Nanobody mutants against ThiS

The starting design was a 119-residue nanobody modelled against the thiamine biosynthesis protein ThiS from the Bacteroidota/Chlorobiota group. All structures and binding effects described here were computed by prediction, and none was measured at the bench.

Target sequence: MTILVNGNTHDIEGEQTLEELLLEFEISKEMKGIAVALNDDVIPKKMWSDTKVQSSDRIEIIRAVQGG

Starting nanobody: EVQLVESGGGLVQPGGSLRLSCAASGRTDIIKFMGWFRQAPGQEREFVALIRWGGDSTDYSDSAKGRFTISRDNAKNTVYLQMNSLKPEDTGVYFCAAITGGIGLTDYWGQGTQVTVSS

Computed backbone of the complex, before any changes:
């Protein structure tokens, strides 16, 4: 199925949680400079493992700029 | 292009309160989210709070939850961070961010405002 991540198409196979999808982008809940939104709803880190990614979902990964 | 101007930082005693402001100007029509990040000396910049621009969706870091409140004034294109029950651990430079998202779009960052919590 196809989703958008930061405006880019991304194909996923089978069911994935938001936490699992973010790991493909090398993002884990232990990283302090990260926030995530799903379909314009901000998703807290504690909900990443309980959030299922579905076809046509739009995910925004927000990373702090480190060092400038 | 988006310009961000932060204000409201300062020196406060533990248990005190501060209200940070961040005024956005320029291409504000491209902003999806606004938020606050902070950086203590020798540490990486960390997430504090985020609010959807044009909605009520918010998120807070564990350290901010219950003490800080993010809000916005659409008429002024301004986001606020009300910080209560401040602790020395909250000391750092607080940066406003405007998140545009999407392909080819740049997120924008303010210059930062210093918050110092010290007895």
């Amino acid at each position: 199925m196809t989703i958008l991540v930061n405006g880019n198409t991304h194909d996923i196979e089978g069911e994935q949680t938001l936490e699992e999808l973010l790991l493909e982008f090398e993002i884990s809940k232990e990283m302090k400079g990260i926030a995530v939104a799903l379909n314009d709803d901000v998703i807290p880190k504690k909900m990443w493992s309980d959030t299922k990614v579905q076809s046509s979902d739009r995910i925004e990964i927000i990373r702090a700029v480190q060092g400038g | 292009e988006v310009q961000l101007v932060e204000s409201g930082g300062g020196l406060v005693q533990p248990g005190g309160s501060l209200r940070l402001s961040c005024a956005a100007s320029g291409r504000t029509d491209i902003i999806k989210f606004m938020g606050w990040f902070r950086q203590a000396p020798g540490q990486e910049r960390e997430f504090v709070a985020l609010i959807r621009w044009g909605g009520d969706s918010t998120d807070y870091s564990d350290s901010a939850k219950g003490r800080f409140t993010i809000s916005r004034d659409n008429a002024k294109n301004t986001v606020y961070l009300q910080m209560n029950s401040l602790k020395p651990e909250d000391t750092g430079v607080y940066f406003c961010a405007a998140i545009t998202g999407g392909i080819g779009l740049t997120d924008y960052w303010g210059q930062g405002t210093q918050v110092t919590v010290s007895s």

Numbering is sequential along each chain and follows no antibody scheme. The nanobody's framework residues Phe37, Arg45, Phe47 and Trp109 covered target Gly33, Ala35, Ile62 and Ala64, and Phe47 shared a backbone hydrogen bond with target Lys32. In CDR1, Lys32 formed a salt bridge with target Glu60, while Phe33 lay against target Ala37, Asp40 and Val42. CDR2 followed the target loop from Asp40 to Pro44. In CDR3, Ile99 met target Ile62 and Ile103 met target Gly7. Each mutant was compared with its parent, the best design up to that point, and only improvements were carried forward.

Mutant 1. Changing aspartate 59 to isoleucine in CDR2 gave a design predicted to bind more weakly. Asp59 had rested against target Val42 and Pro44. Those nonpolar neighbours might seem to suit isoleucine, but the mutant could not be placed reliably, leaving the cause unclear.

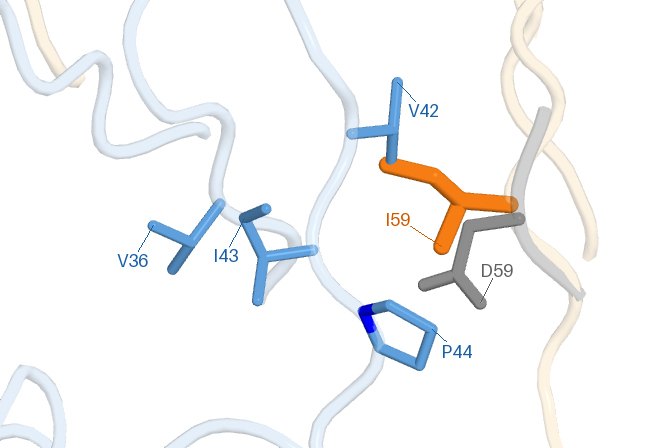
Aspartate 59 to isoleucine, laid onto the parent's pose near target Val42 and Pro44, with the old side chain gray, the new one orange and target residues blue. Throughout, dashed lines are the polar contacts of just the one model drawn; only those that persist from model to model count as bonds in the text.

Mutant 2. With arginine 52 changed to glutamate in CDR2, the design was expected to be a far weaker binder. Arg52 had formed a salt bridge with target Asp40, and no dependable pose emerged for the mutant. Repulsion between the two carboxylates was a likely cause.

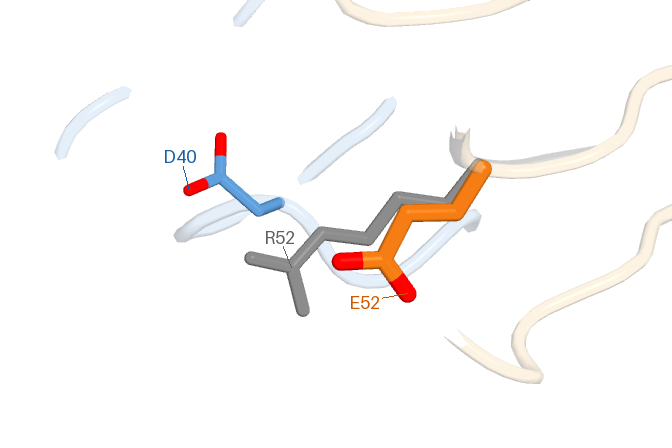
Arginine 52 to glutamate, laid onto the parent's pose beside target Asp40.

Mutant 3. Aspartate 59 to histidine underperformed badly in silico. The binding mode became uncertain. The imidazole ring may have fitted poorly where the small, charged aspartate had met target Val42 and Pro44.

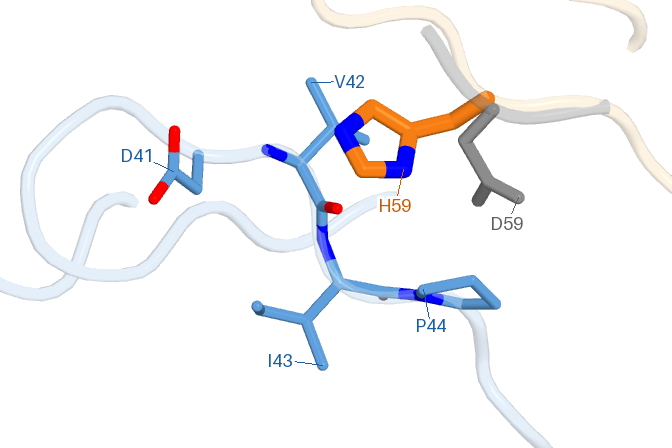
Aspartate 59 to histidine, laid onto the parent's pose along target Asp41 to Pro44.

Mutant 4. Aspartate 59 to valine, together with isoleucine 103 to asparagine, was predicted to weaken binding. The original residues had touched target Val42 and Pro44, and target Gly7, respectively. With both changed and no trustworthy pose, the loss could not be assigned to either.

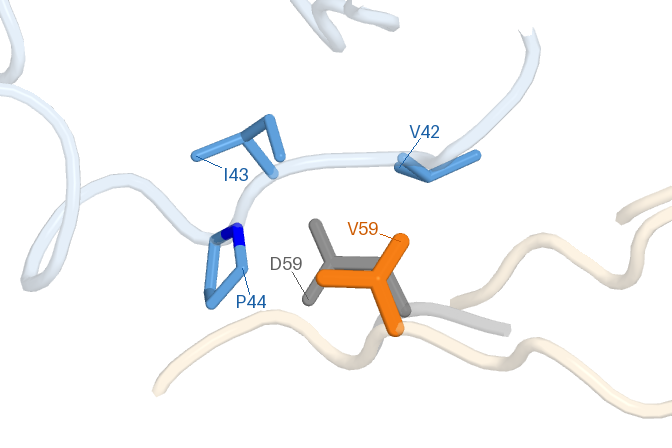
Aspartate 59 to valine, with target Val42, Ile43 and Pro44.

Mutant 5. Arginine 52 to asparagine outperformed the parent in silico and was kept. The salt bridge to target Asp40 gave way to a hydrogen bond with that residue's backbone. A short, neutral amide apparently suited this loop better than a long, flexible cation.

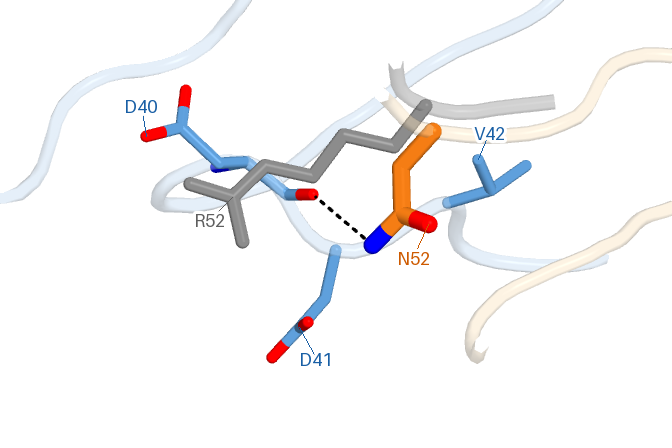
Arginine 52 to asparagine, with target Asp40, Asp41 and Val42.

Mutant 6. Phenylalanine 33 to tyrosine plus isoleucine 103 to glycine left predicted binding about the same. Tyr33 retained the ring's contacts, reached target Glu60 and hydrogen-bonded to the backbone of target Asp40. Position 103 traded its contact with target Gly7 for a hydrogen bond from its own backbone to target Glu60. The new bonds brought no net benefit, and neither mutation was kept.

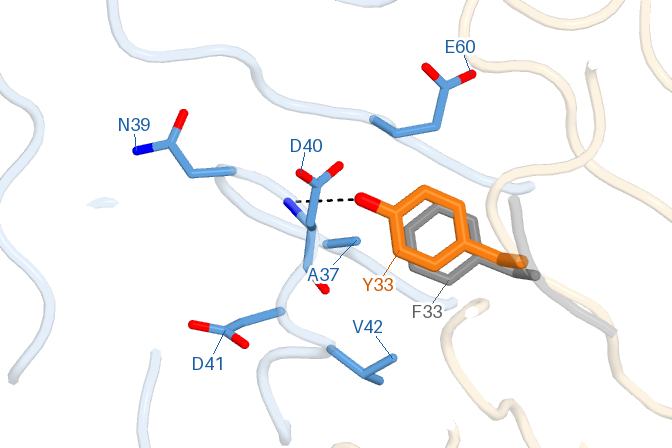
Phenylalanine 33 to tyrosine, with target Ala37, Asp40, Val42 and Glu60.

Mutant 7. Phenylalanine 33 to tryptophan produced a design predicted to bind far more weakly. Phe33 had sat among target Ala37, Asp40 and Val42, whereas the mutant had no reliable placement. Since tyrosine had been accommodated, the larger indole was probably too bulky.

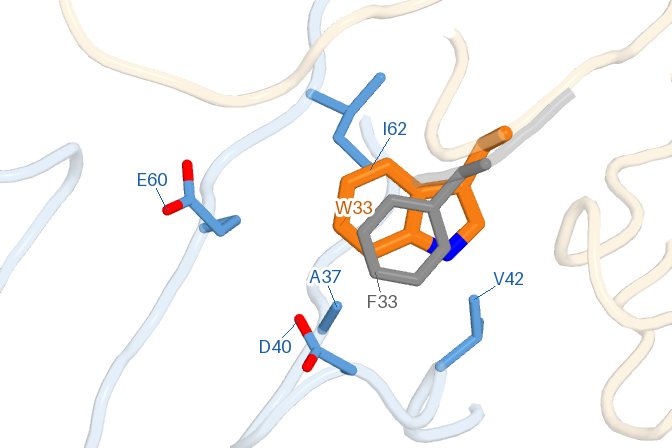
Phenylalanine 33 to tryptophan, with target Ala37, Asp40, Val42, Glu60 and Ile62.

Mutant 8. Serine 57 to glutamate and threonine 58 to glutamate together underperformed by a wide margin in silico. Ser57 had hydrogen-bonded to the backbone of target Val42, a residue Thr58 only grazed. The mutant's pose was uncertain, but losing the serine hydroxyl and adding negative charge near target Asp40 and Asp41 could both have contributed.

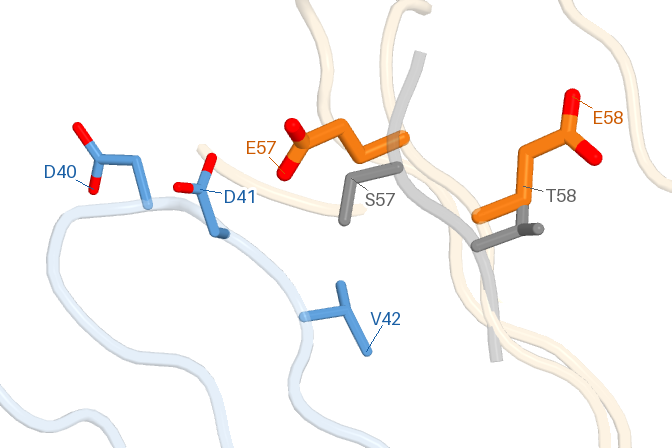
Serine 57 and threonine 58 to glutamate, with target Asp40, Asp41 and Val42.

Mutant 9. After leucine 105 was changed to phenylalanine in CDR3, the design was predicted to bind more tightly and became the parent. Leu105 had made no lasting contact, but Phe105 lay against target Asn6 and Glu60. The backbone of binder Gly102 gained hydrogen bonds to target Gly7 and Glu60, and binder Lys32 gained a salt bridge with target Asp40. The ring may have helped seat CDR3, outweighing the contacts lost from binder Arg45, Leu50 and Ile103 to target Val65, Ile62 and Gly7, respectively.

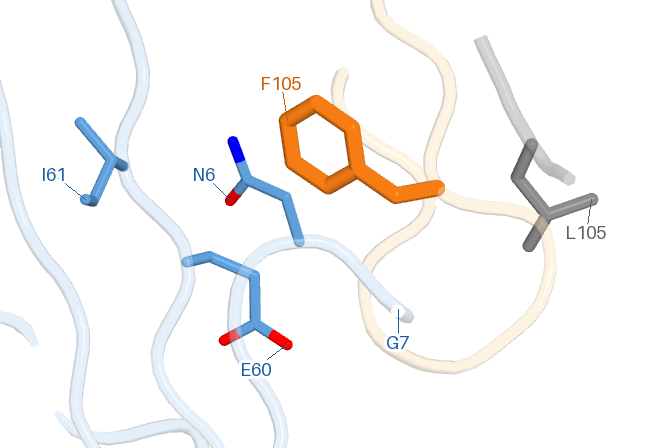
Leucine 105 to phenylalanine, with the old binder laid onto the new pose near target Asn6, Gly7 and Glu60.

Mutant 10. Threonine 58 to tyrosine with glycine 101 to arginine was expected to give a weaker binder. Position 58 still only brushed target Val42, and Arg101 found no stable partner where glycine had skimmed target Glu60. Binder Gly102 lost its hydrogen bonds to target Gly7 and Glu60. This suggested that the neighbouring arginine had disturbed CDR3, although its effect was not isolated.

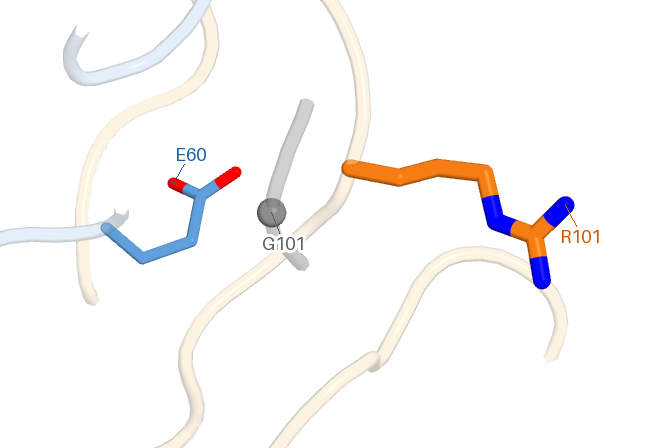
Glycine 101 to arginine, with target Glu60.

Mutant 11. Serine 57 to glycine sharply weakened predicted binding. Both the hydrogen bond to the backbone of target Val42 and the packing against that residue disappeared, leaving only a glancing contact. The serine probably anchored CDR2, and glycine may also have loosened the loop.

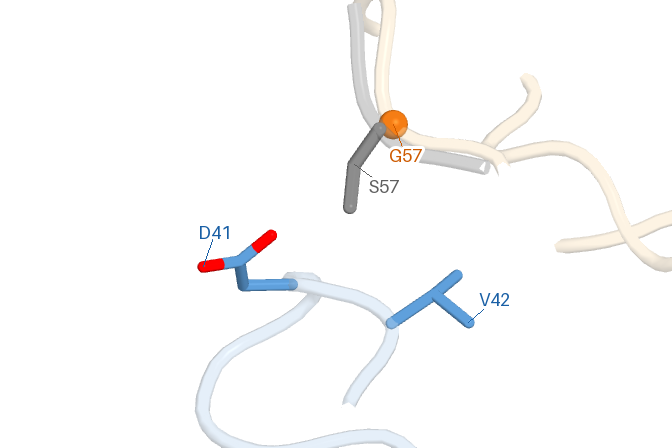
Serine 57 to glycine, with target Asp41 and Val42.

Mutant 12. Threonine 58 to lysine performed on a par with the parent in silico and was not kept. Either side chain scarcely reached target Val42, consistent with a position at the margin of the interface.

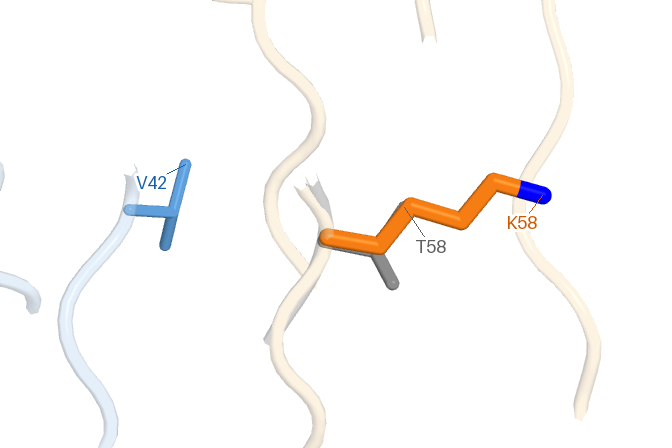
Threonine 58 to lysine, with target Val42.

Mutant 13. Isoleucine 99 to alanine combined with aspartate 107 to leucine was expected to make a stronger binder, and both CDR3 mutations were carried forward. Ala99 stayed in contact with target Ile62, and Leu107 joined it there, whereas Asp107 had merely grazed target Arg63. Binder Phe33, Phe47 and Leu50 gained contacts with target Ile62, Gly33 and Ala35, respectively, while binder Arg45 lost a backbone hydrogen bond to target Gln66. Better burial of the nonpolar Ile62 plausibly explained the gain, but neither mutation could be credited alone.

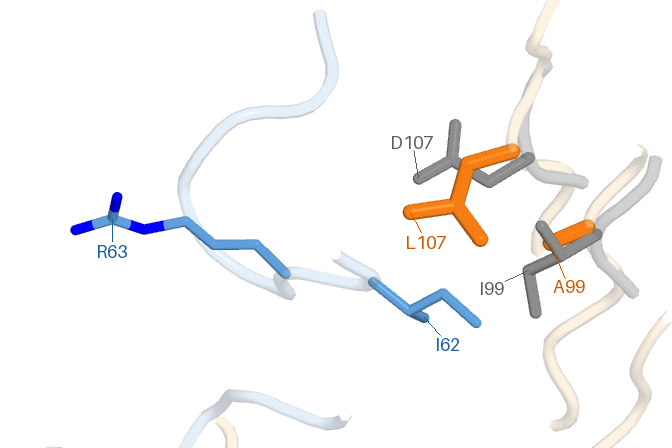
Isoleucine 99 to alanine and aspartate 107 to leucine, with target Ile62 and Arg63.

Mutant 14. Phenylalanine 33 to tyrosine, this time alone, made no appreciable difference to predicted binding. Tyr33 hydrogen-bonded to target Glu60 and the backbone of target Asp40 but no longer lay against target Val42. Binder Asp56 also came close to the like-charged target Asp41. These effects may have cancelled, and the parent was retained.

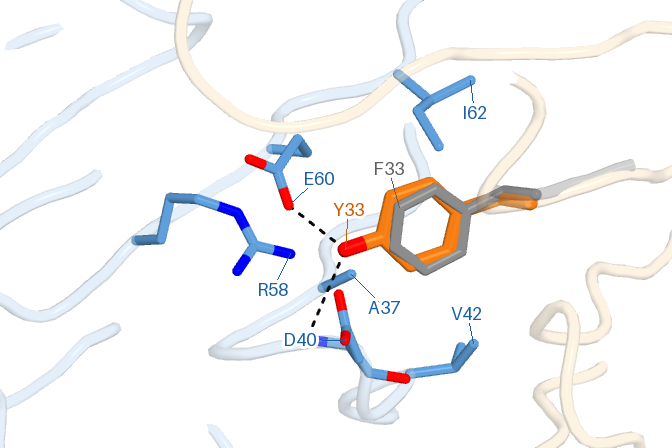
Phenylalanine 33 to tyrosine, with target Ala37, Asp40, Val42, Glu60 and Ile62.

Mutant 15. Pairing phenylalanine 33 to tyrosine with leucine 107 to glutamate roughly matched the parent in silico, so neither was adopted. Tyr33 again bonded to target Glu60 and left target Val42. Glu107 preserved the contact with target Ile62, presumably through its methylene groups, and hydrogen-bonded to the backbone of target Arg63. The new bonds may have offset contacts lost from binder Phe47 and Leu50 to target Gly33 and Ala35.

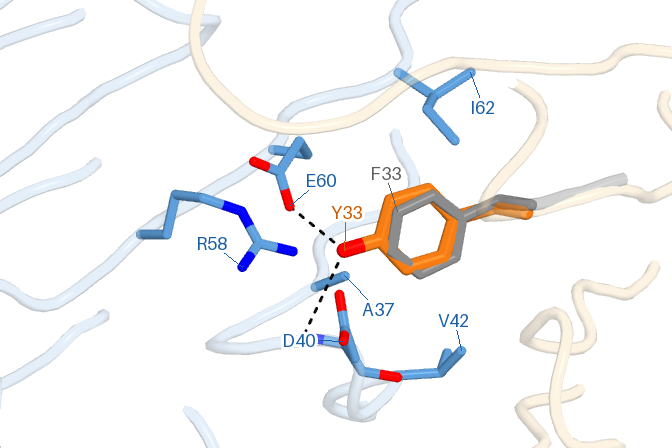
Phenylalanine 33 to tyrosine in the double mutant, with target Ala37, Asp40, Glu60 and Ile62.

Mutant 16. With leucine 107 changed to phenylalanine, the design was predicted to bind more weakly. The ring did not take over leucine's contact with target Ile62 and only skimmed target Arg63. Binder Gly102 also lost its backbone bond to target Gly7. Shape seemed to matter more here than hydrophobicity alone.

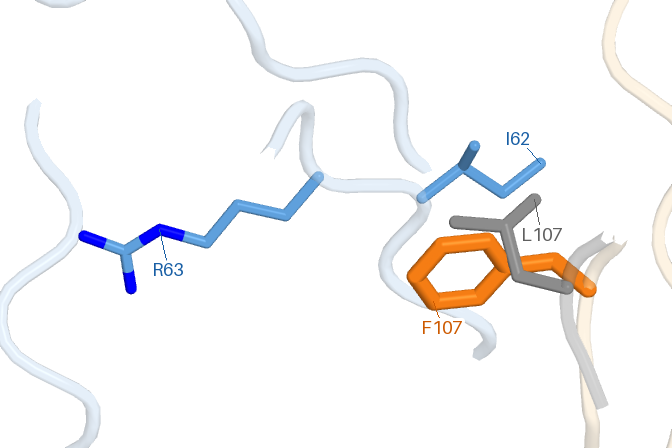
Leucine 107 to phenylalanine, with target Ile62 and Arg63.

Mutant 17. Leucine 50 to phenylalanine in CDR2 underperformed in silico. Phe50 still met target Ala35 and Ile62 but lost target Val42. Binder Ser57 also stopped packing against that valine, binder Phe33 and Ala99 lost target Ile62, and binder Asp56 approached target Asp41. The larger ring probably pushed its neighbours off a closely fitted surface.

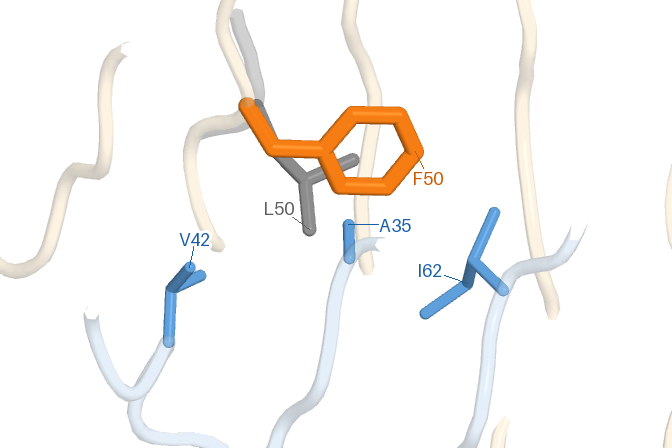
Leucine 50 to phenylalanine, with target Ala35, Val42 and Ile62.

Mutant 18. The design carrying glycine 101 to alanine and leucine 107 to glycine was expected to be a much weaker binder. Position 101 remained in marginal contact with target Glu60, while Gly107 had no side chain to reach target Ile62. Binder Phe47 lost target Gly33 and Ile34, and binder Leu50 lost target Ala35. Removing the leucine seemed the likelier cause, though an effect of alanine on the loop could not be excluded.

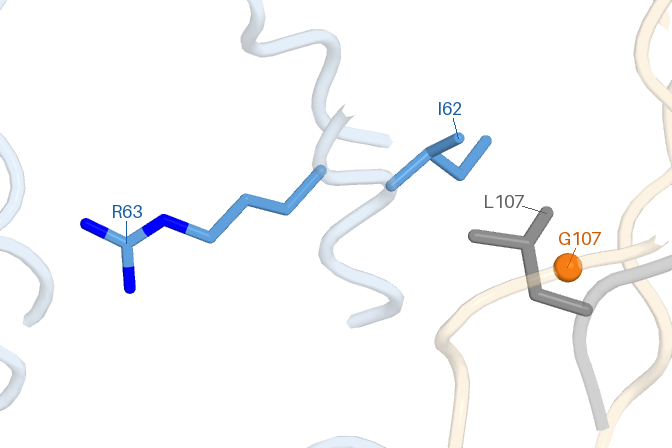
Leucine 107 to glycine, with target Ile62 and Arg63.

Mutant 19. Threonine 58 to leucine alongside phenylalanine 105 to asparagine underperformed the parent in silico. Leu58 stayed peripheral to target Val42. Asn105 touched and hydrogen-bonded to target Asn6 but lacked the ring's contact with target Glu60. Binder Ile103 regained target Gly7, while binder Phe47 and Leu50 lost contacts along target Gly33 to Ala35. The polar bond may have been a poor substitute for aromatic packing, although the mutations were not tested separately.

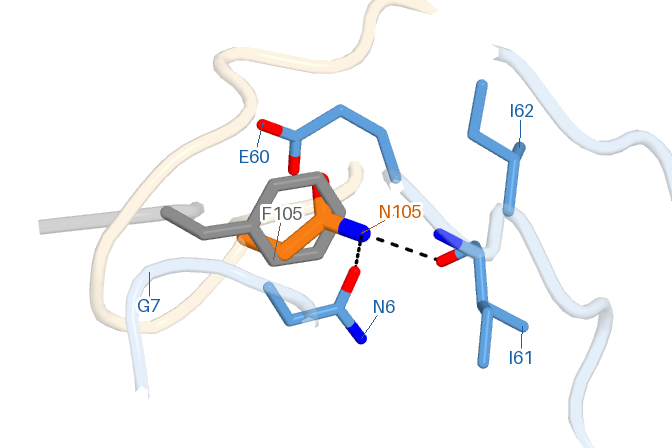
Phenylalanine 105 to asparagine, with target Asn6, Gly7 and Glu60.

The best design was mutant 13, which carried arginine 52 to asparagine, isoleucine 99 to alanine, leucine 105 to phenylalanine and aspartate 107 to leucine. It was predicted to bind far more tightly than the starting design, and its interface was modelled with confidence.

Final nanobody: EVQLVESGGGLVQPGGSLRLSCAASGRTDIIKFMGWFRQAPGQEREFVALINWGGDSTDYSDSAKGRFTISRDNAKNTVYLQMNSLKPEDTGVYFCAAATGGIGFTLYWGQGTQVTVSS

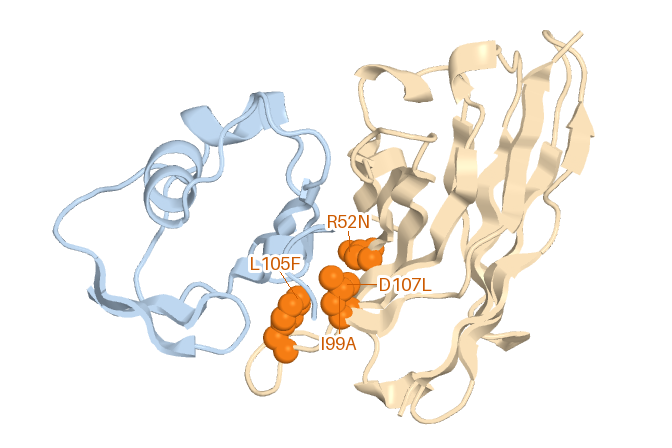
The final complex, with the target pale blue, the binder pale orange and the side chains that differ from the start as orange spheres.

Overall, the predictions favored a close nonpolar fit over target Ala35, Ala37, Val42, Ile62 and Ala64, supplied by binder Phe33, Leu50, Ala99 and Leu107 together with the framework aromatics Phe37, Phe47 and Trp109. Tyrosine was tolerated at binder position 33 and, alongside it, glutamate at 107. Along the target's Asp40 to Pro44 loop, they favored short polar side chains: binder Asn52 and Ser57 to hydrogen-bond to the backbone, and binder Asp59 over every replacement tried. Near target Asn6 and Glu60, they favored phenylalanine at binder position 105, with a CDR3 shape that let the Gly102 backbone bond to target Gly7 and Glu60.

The binder changes they disfavored were oversized rings (tryptophan at 33, phenylalanine at 50 or 107), negative charge at 52 and loss of the serine at 57. Arginine at 101, asparagine at 105 and glycine at 107 also looked best avoided, though that evidence came only from double mutants.